The target is a YokE-like PH domain-containing protein from the Terrabacteria group.

Target sequence, possibly a single domain: MTDIIYKKIKDFKKRYPATISWRLKAHSKVAAEHINDDEEVLYAFAAQKLPSVFNVTSTYAIVLTDKRILLAQKRLIFGYFYYTITPDMFNDLTLKMGLFWGKVIIDTVKETVCLTFISKSALREIETVLSKYMMQEKRQYETEITDEEHNKLKAELRDISENGEK

Starting nanobody, numbered sequentially along the chain: QVQLVESGGGMVQPGGSLRLSCAASGFLVLLSEMSWVRRAPGKGPEWVSSIKPLGGDTLYADSVKGRFTISRDNAKNTLYLQMNSLKPEDTALYYCAKLRTNKRRRLYDWGQGTQVTVSS

In silico complex, binder last:
């Protein structure tokens, strides 16, 4: 799970290198430890979260799952911070473009989450993902084929997917 | 609820073209690894093509490289397979599949399939 989250965050930073973030694997590990066994990671990125009172760096992993949005941080000295946004908490999404970087502002029933120092070119991707995520119903059902057919097809697709990565 | 509905199959002569569609609901195609898999009569399933999430890489089986193109329309939440230069051996039931991975397992969600028949 950590490897999946970290890969998605690295891929985001590779697409948008102007985004300021660091210690990505450490934050990814915190996120992975708080994700449920049946939870699917759909999207992930890292950004600076404000306000930050006690953090020399304010990088958080932001992870979208099929259930919720998770924000996770491994602190420099000890401990971690972790926060969850469920779909029913969303009020509004605002994107702001500054001179060099952009901001993503998520307004929730409990607090406003302000993510900063994001590449300006990443704002459209994040808006598309977050807006569609907020609008879409959570997946509540699965459809499976017979066990025999499923196992055979799953084995073939697993092998192809593993061979097709890196 | 994850649903996948394939369409666009039919009968076509060798050398012809077809475009398959897979309408998805209950998840974002943009954020998913999607695949096309086919099953010829009396044979097991054969992987055809995959597309990685976001602007990710496309992958093709050797038997279809250069003839088939996988794509998606994120606004319509739809996966496509453009099939050109069709051959009789391409005759099969074509399925759209979504990869789902959690801490416990890797699973595929399937559609009902759409039939493609290539014959004179």
């Amino acid at each position: 799970m950590t490897d999946i989250i970290y890969k998605k965050i690295k891929d985001f930073k590779k697409r948008y290198p102007a985004t300021i973030s660091w210690r990505l694997k450490a934050h990814s590990k915190v996120a992975a430890e708080h994700i449920n066994d049946d939870e699917e990671v759909l999207y992930a990125f890292a950004a600076q979260k404000l306000p930050s009172v006690f953090n020399v760096t304010s990088t958080y992993a932001i992870v979208l799952t099929d259930k919720r949005i998770l924000l996770a941080q491994k602190r420099l000295i000890f401990g971690y911070f972790y926060y969850t946004i469920t779909p029913d908490m969303f009020n509004d999404l605002t994107l702001k473009m500054g001179l060099f970087w952009g901001k993503v502002i998520i307004d929730t029933v409990k607090e406003t989450v302000c993510l900063t120092f994001i590449s300006k070119s990443a704002l459209r991707e994040i808006e598309t993902v977050l807006s569609k995520y907020m609008m879409q119903e959570k997946r509540q059902y699965e459809t499976e084929i017979t066990d025999e057919e499923h196992n055979k097809l799953k084995a073939e697709l697993r092998d192809i997917s593993e061979n097709g990565e890196k | 609820q994850v649903q996948l509905v394939e369409s666009g199959g039919g009968m076509v002569q060798p050398g012809g073209s077809l475009r398959l569609s897979c309408a998805a609901s209950g998840f974002l195609v943009l954020l998913s690894e999607m695949s096309w898999v086919r099953r010829a009569p009396g044979k097991g399933p054969e992987w055809v093509s995959s597309i990685k999430p976001l602007g990710g890489d496309t992958l093709y089986a050797d038997s279809v490289k250069g003839r088939f193109t996988i794509s998606r329309d994120n606004a319509k939440n739809t996966l496509y397979l453009q099939m050109n230069s069709l051959k009789p051996e391409d005759t099969a039931l074509y399925y759209c599949a979504k990869l789902r991975t959690n801490k416990r397992r890797r699973l595929y969600d399937w559609g009902q399939g759409t039939q493609v028949t290539v014959s004179s």

All structures and binding outcomes described here are computed predictions, with no affinity measurements behind them.

## K103Y

In CDR3 of the starting nanobody, K103 lies against target M1, I35 and D37 and hydrogen-bonds to the backbone of A32, I35 and D37. With tyrosine here, the mutant is predicted to bind worse, and the start remains the current lead. No reliable pose emerges, but a rigid ring is probably a poor substitute for a flexible amine among backbone carbonyls.

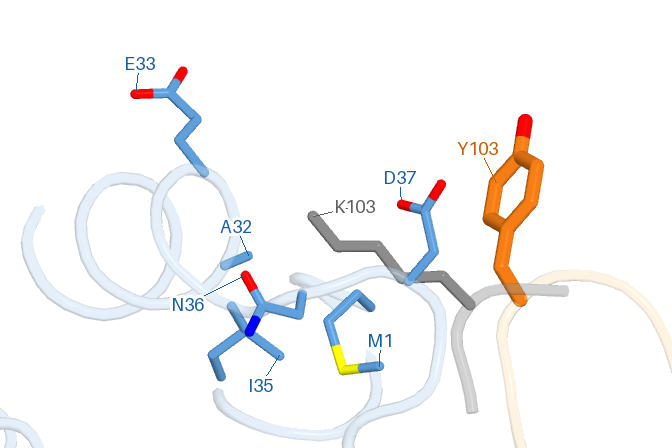
K103Y overlaid on the earlier pose near target M1, A32, I35 and D37, with the old side chain gray, the new one orange and target residues blue. Each close-up shows one of several predicted models, with close polar atoms joined by dashes; only those that persist from model to model count as bonds in the text.

## K98Q/L99R

Binder K98 forms a salt bridge with target E40, which the neighbouring L99 only grazes. Replacing both is expected to hurt greatly, and the complex cannot be modelled with confidence. Loss of the charge pair is a plausible cause, although the added arginine may contribute.

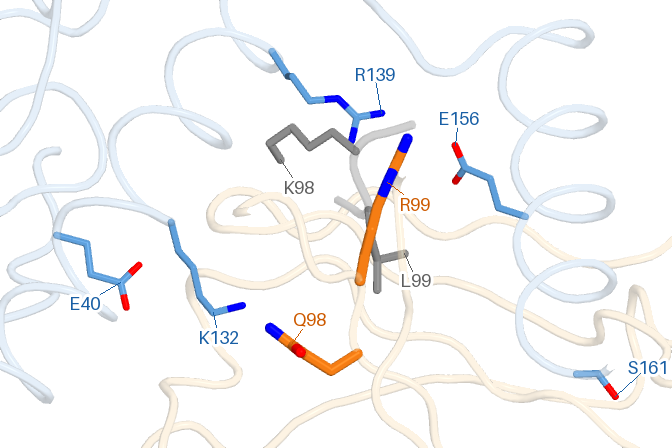
K98Q/L99R with target E40, K132, R139, E156 and S161.

## G26E/R100Q

G26 in CDR1 brushes target Q136 and R139, while R100 in CDR3 rests on target E40. This mutant is predicted to bind far worse. Its placement is uncertain, so contacts cannot explain the result or assign it to either mutation.

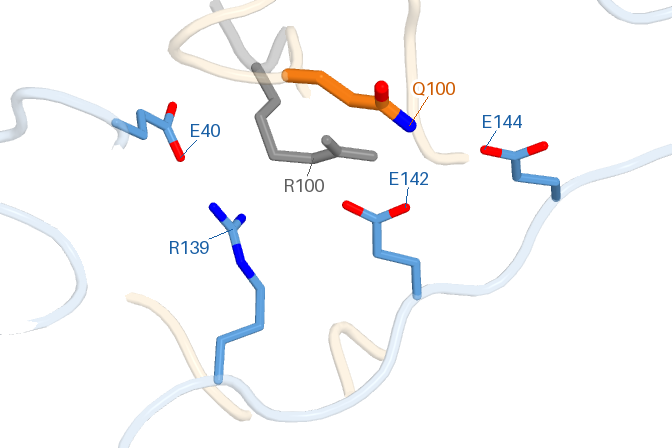
R100Q overlaid on the earlier pose, with target E40, R139, E142 and E144.

## K98W

Here the binder lysine that pairs with target E40 is replaced on its own. Predicted binding is far worse, with no dependable pose. Tryptophan is bulky and uncharged, and the two mutants at this position together suggest that the salt bridge matters.

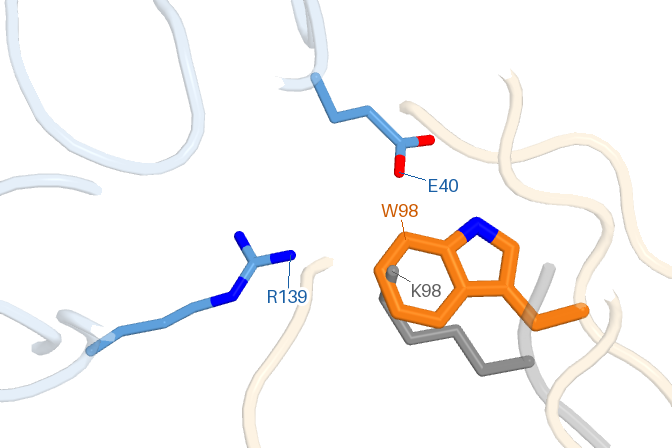
K98W beside target E40 and R139.

## L54V/N102T

L54 in CDR2 contacts Y43 on a target strand, and N102 in CDR3 contacts D37 and D38 in an acidic target loop. The pair of mutations is expected to help, and this mutant becomes the current lead. V54 keeps target Y43 and adds E125, T102 rests on target D38, and binder L31 loses its contact with Y43. Compact, β-branched side chains may fit these surfaces more closely, but neither mutation can be credited alone.

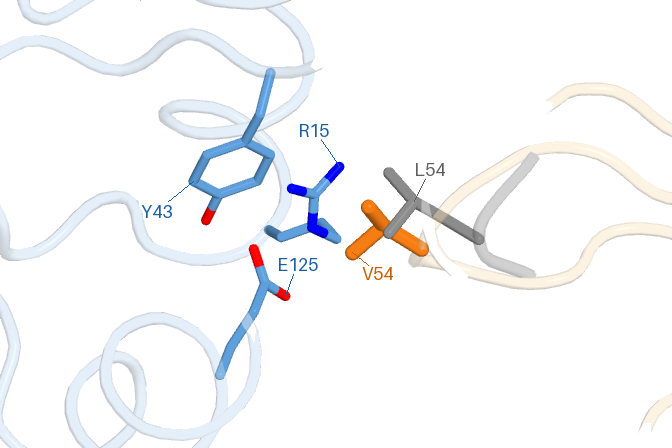
L54V with target R15, Y43 and E125.

## T102Y

The newly introduced threonine, which sits against target D38, becomes tyrosine. The mutant is predicted to bind far worse than the current lead. It has no trustworthy pose, perhaps because the acidic loop leaves too little room for an aromatic ring.

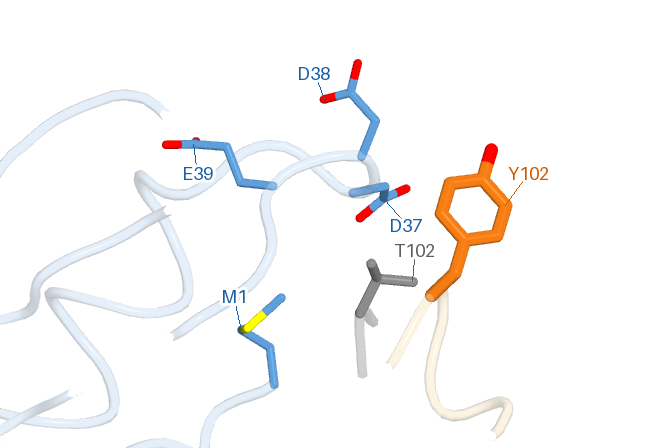
T102Y with target M1, D37, D38 and E39.

## T102A/Y108D

Within CDR3, T102 contacts target D38, while Y108 lies on target L157 and hydrogen-bonds to S161. Together these mutations are expected to hurt. A102 only skims the loop, and D108 has no stable partner. The shifted pose gains a salt bridge from binder R100 to target E40 and backbone hydrogen bonds from G26 and T101 to target Q140 and V41, respectively, but these apparently do not offset the lost contacts.

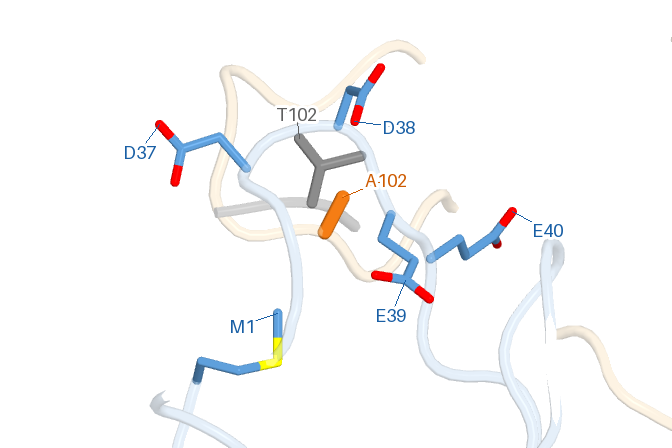
T102A near target M1 and D37 to E40, with the earlier binder overlaid on the new pose.

## R100S/R106E

Two CDR3 arginines change: R100, which touches target E40 and Y141, and R106, which forms a salt bridge with target E165. Predicted binding is essentially unchanged, and the current lead is retained. S100 scarcely reaches E40, and E106 makes no lasting contact. As the pose shifts, binder T102 hydrogen-bonds to the backbone of target D37 and meets E39 and E40, which may compensate. Neither arginine appears indispensable.

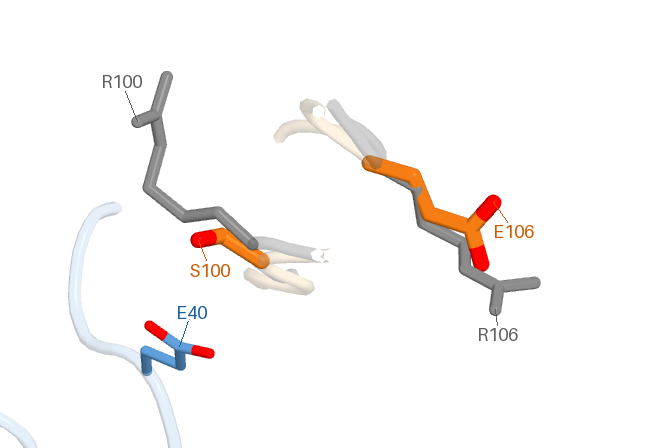
R100S/R106E with target E40, the earlier binder overlaid on the new pose.

## K103N

A shorter, neutral amide replaces the binder lysine that engages target M1, A32, I35 and D37. The mutation is expected to hurt. N103 retains M1 and D37, including the main-chain hydrogen bond, but loses A32 and I35, while binder T102 gains contact with target E40. Lysine's reach to the backbone at the end of the target helix therefore seems important.

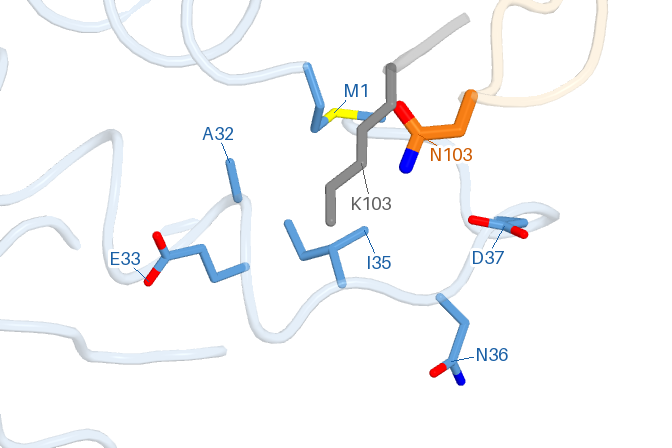
K103N with target M1, A32, I35 and D37.

## L28E

L28 in CDR1 lies across K132 and Q136 on a target helix. With glutamate in its place, the nanobody is predicted to bind worse. E28 forms a salt bridge with K132 but loses Q136, and binder T102 picks up target E39. The new charge pair probably does not repay the loss of leucine's nonpolar fit.

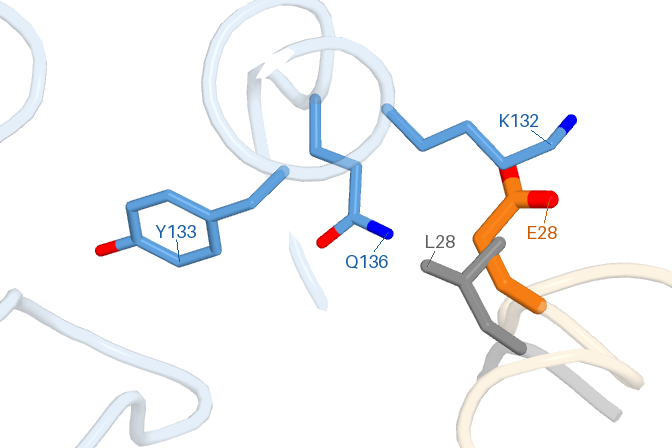
L28E with target K132, Y133 and Q136.

## L30I/K103Y

L30 in CDR1 lightly touches target T128, V129 and K132, and binder K103 holds target M1, A32, I35 and D37. Changing both is expected to hurt severely, and no convincing complex results. This agrees with the earlier K103Y mutant, although the share due to L30I is unknown.

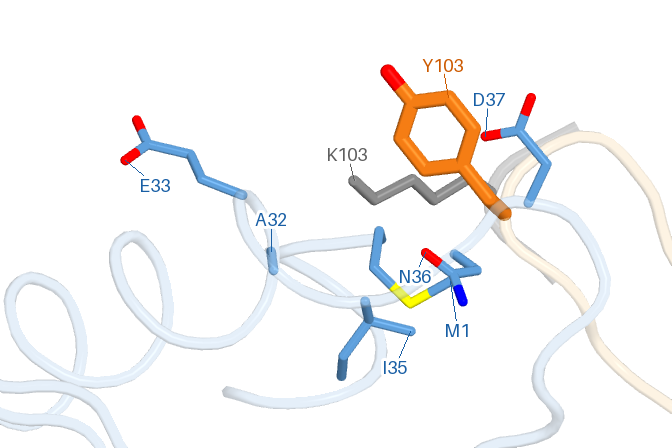
K103Y in the double mutant, with target M1, A32, I35 and D37.

## G55T

G55 in CDR2 has no persistent contact with the target. The threonine mutant is predicted to bind better, so G55T joins L54V/N102T in the current lead. The pose adjusts and T55 rests against target R15, suggesting that a small side chain supplies packing where glycine offers none.

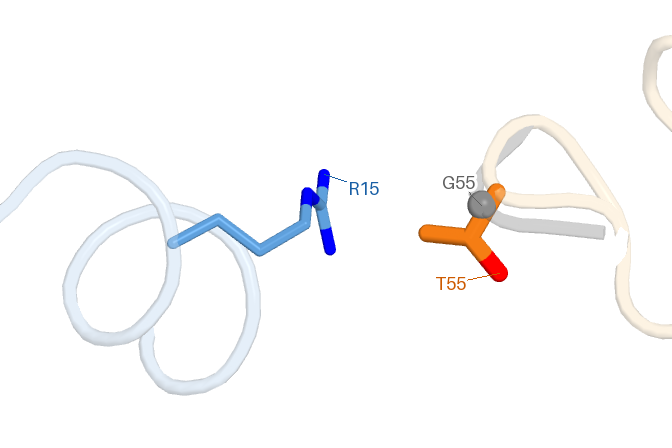
G55T beside target R15.

## L31W

L31 in CDR1 meets a hydrophobic patch formed by target L42 and V129. Tryptophan is expected to hurt considerably, leaving the binding mode unresolved. The patch likely accommodates leucine but not the much larger indole.

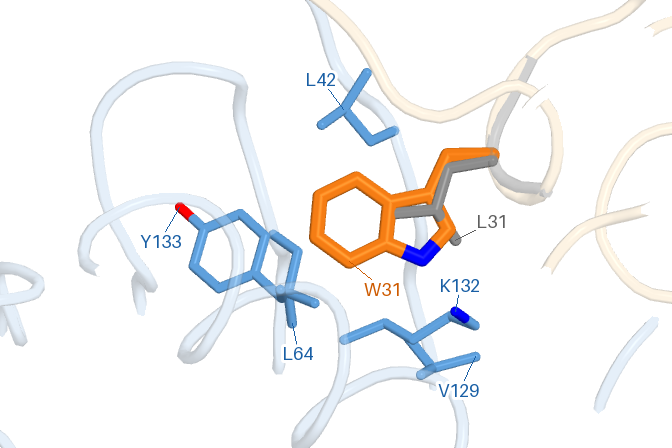
L31W overlaid on the earlier pose, with target L42, L64, V129, K132 and Y133.

## T102K

Lysine replaces the binder threonine next to target D38. The prediction is for far worse binding. K102 still touches D38, but the pose moves: binder T101 leaves target I4, and K103 loses its hydrogen bonds to target A32 and D37. Binder L30, P45 and R106 gain contacts with target T128, E156 and E165, respectively. Despite its complementary charge, the long side chain appears to displace its CDR3 neighbours.

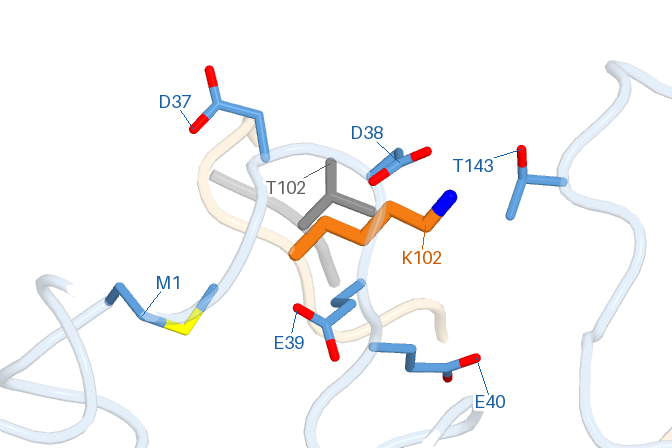
T102K near target M1, D37 to E40 and T143, with the earlier binder overlaid on the new pose.

## R105G

R105 in CDR3 has no consistent partner on the target. Glycine here is expected to help, and the mutation is carried into the current lead. G105 makes no steady contact either, but in the altered pose binder T101 forms a main-chain hydrogen bond with target V41, T102 reaches target E39, and L30 meets target K132. Binder R104 loses a salt bridge with target D37. The benefit is presumably indirect, with glycine's flexibility letting CDR3 settle along the target loop.

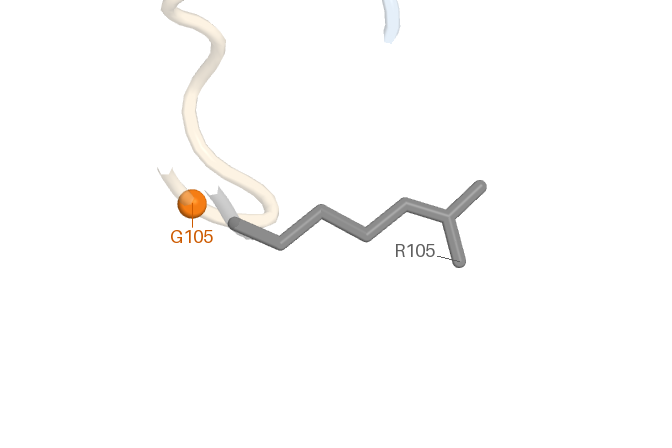
R105G, with no target residue near enough to be drawn.

## L28Y

The binder leucine on target K132 and Q136 now becomes aromatic. This mutant is predicted to bind worse and is not retained. Y28 keeps both contacts, but the nanobody shifts and its L31 separates from target L42. The larger ring may be accommodated at the expense of nearby hydrophobic packing.

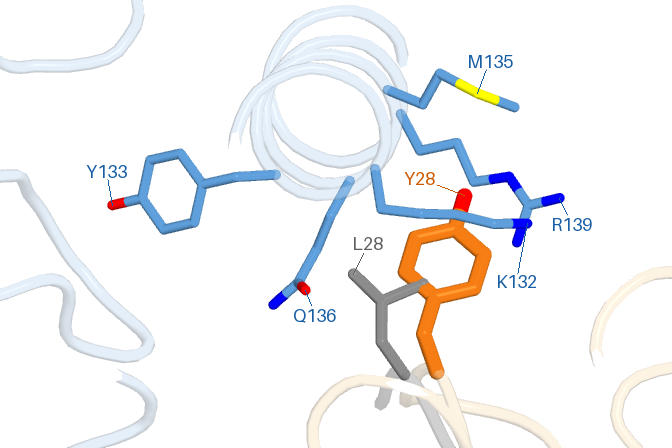
L28Y with target K132, Y133, M135, Q136 and R139.

## Interface preferences

The best design overall is L54V/G55T/N102T/R105G, which has a confidently modelled interface and is predicted to bind far better than the start.

Its sequence is: QVQLVESGGGMVQPGGSLRLSCAASGFLVLLSEMSWVRRAPGKGPEWVSSIKPVTGDTLYADSVKGRFTISRDNAKNTLYLQMNSLKPEDTALYYCAKLRTTKRGRLYDWGQGTQVTVSS

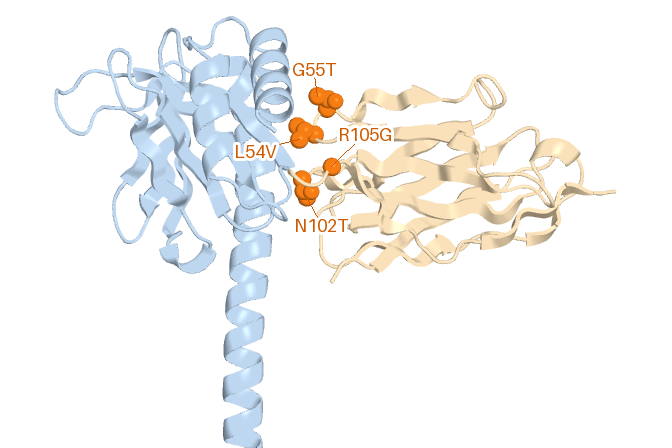
The final complex, with the target pale blue, the binder pale orange and side chains that differ from the start as orange spheres.

The predictions favor a CDR3 that follows the target's acidic loop from I35 to V41. They prefer lysine at binder position 98, to pair with target E40, and at 103, to reach the backbone of target A32 and I35. Between them, T101 bonds to the target main chain, and position 102 suits a compact residue such as threonine. Positive charge seems useful only where it fits: lysine at 102 is strongly disfavored, and glycine is preferred to arginine at 105.

Outside CDR3, the predictions favor leucine at binder position 28, against target K132 and Q136, and at 31, against target L42 and V129. In CDR2, threonine at 55 adds contact with target R15, while valine at 54, tested only together with N102T, covers target Y43, E125 and V129. They argue against glutamate at 28, a shorter amide at 103, and aromatic side chains at 28, 31, 98, 102 and 103.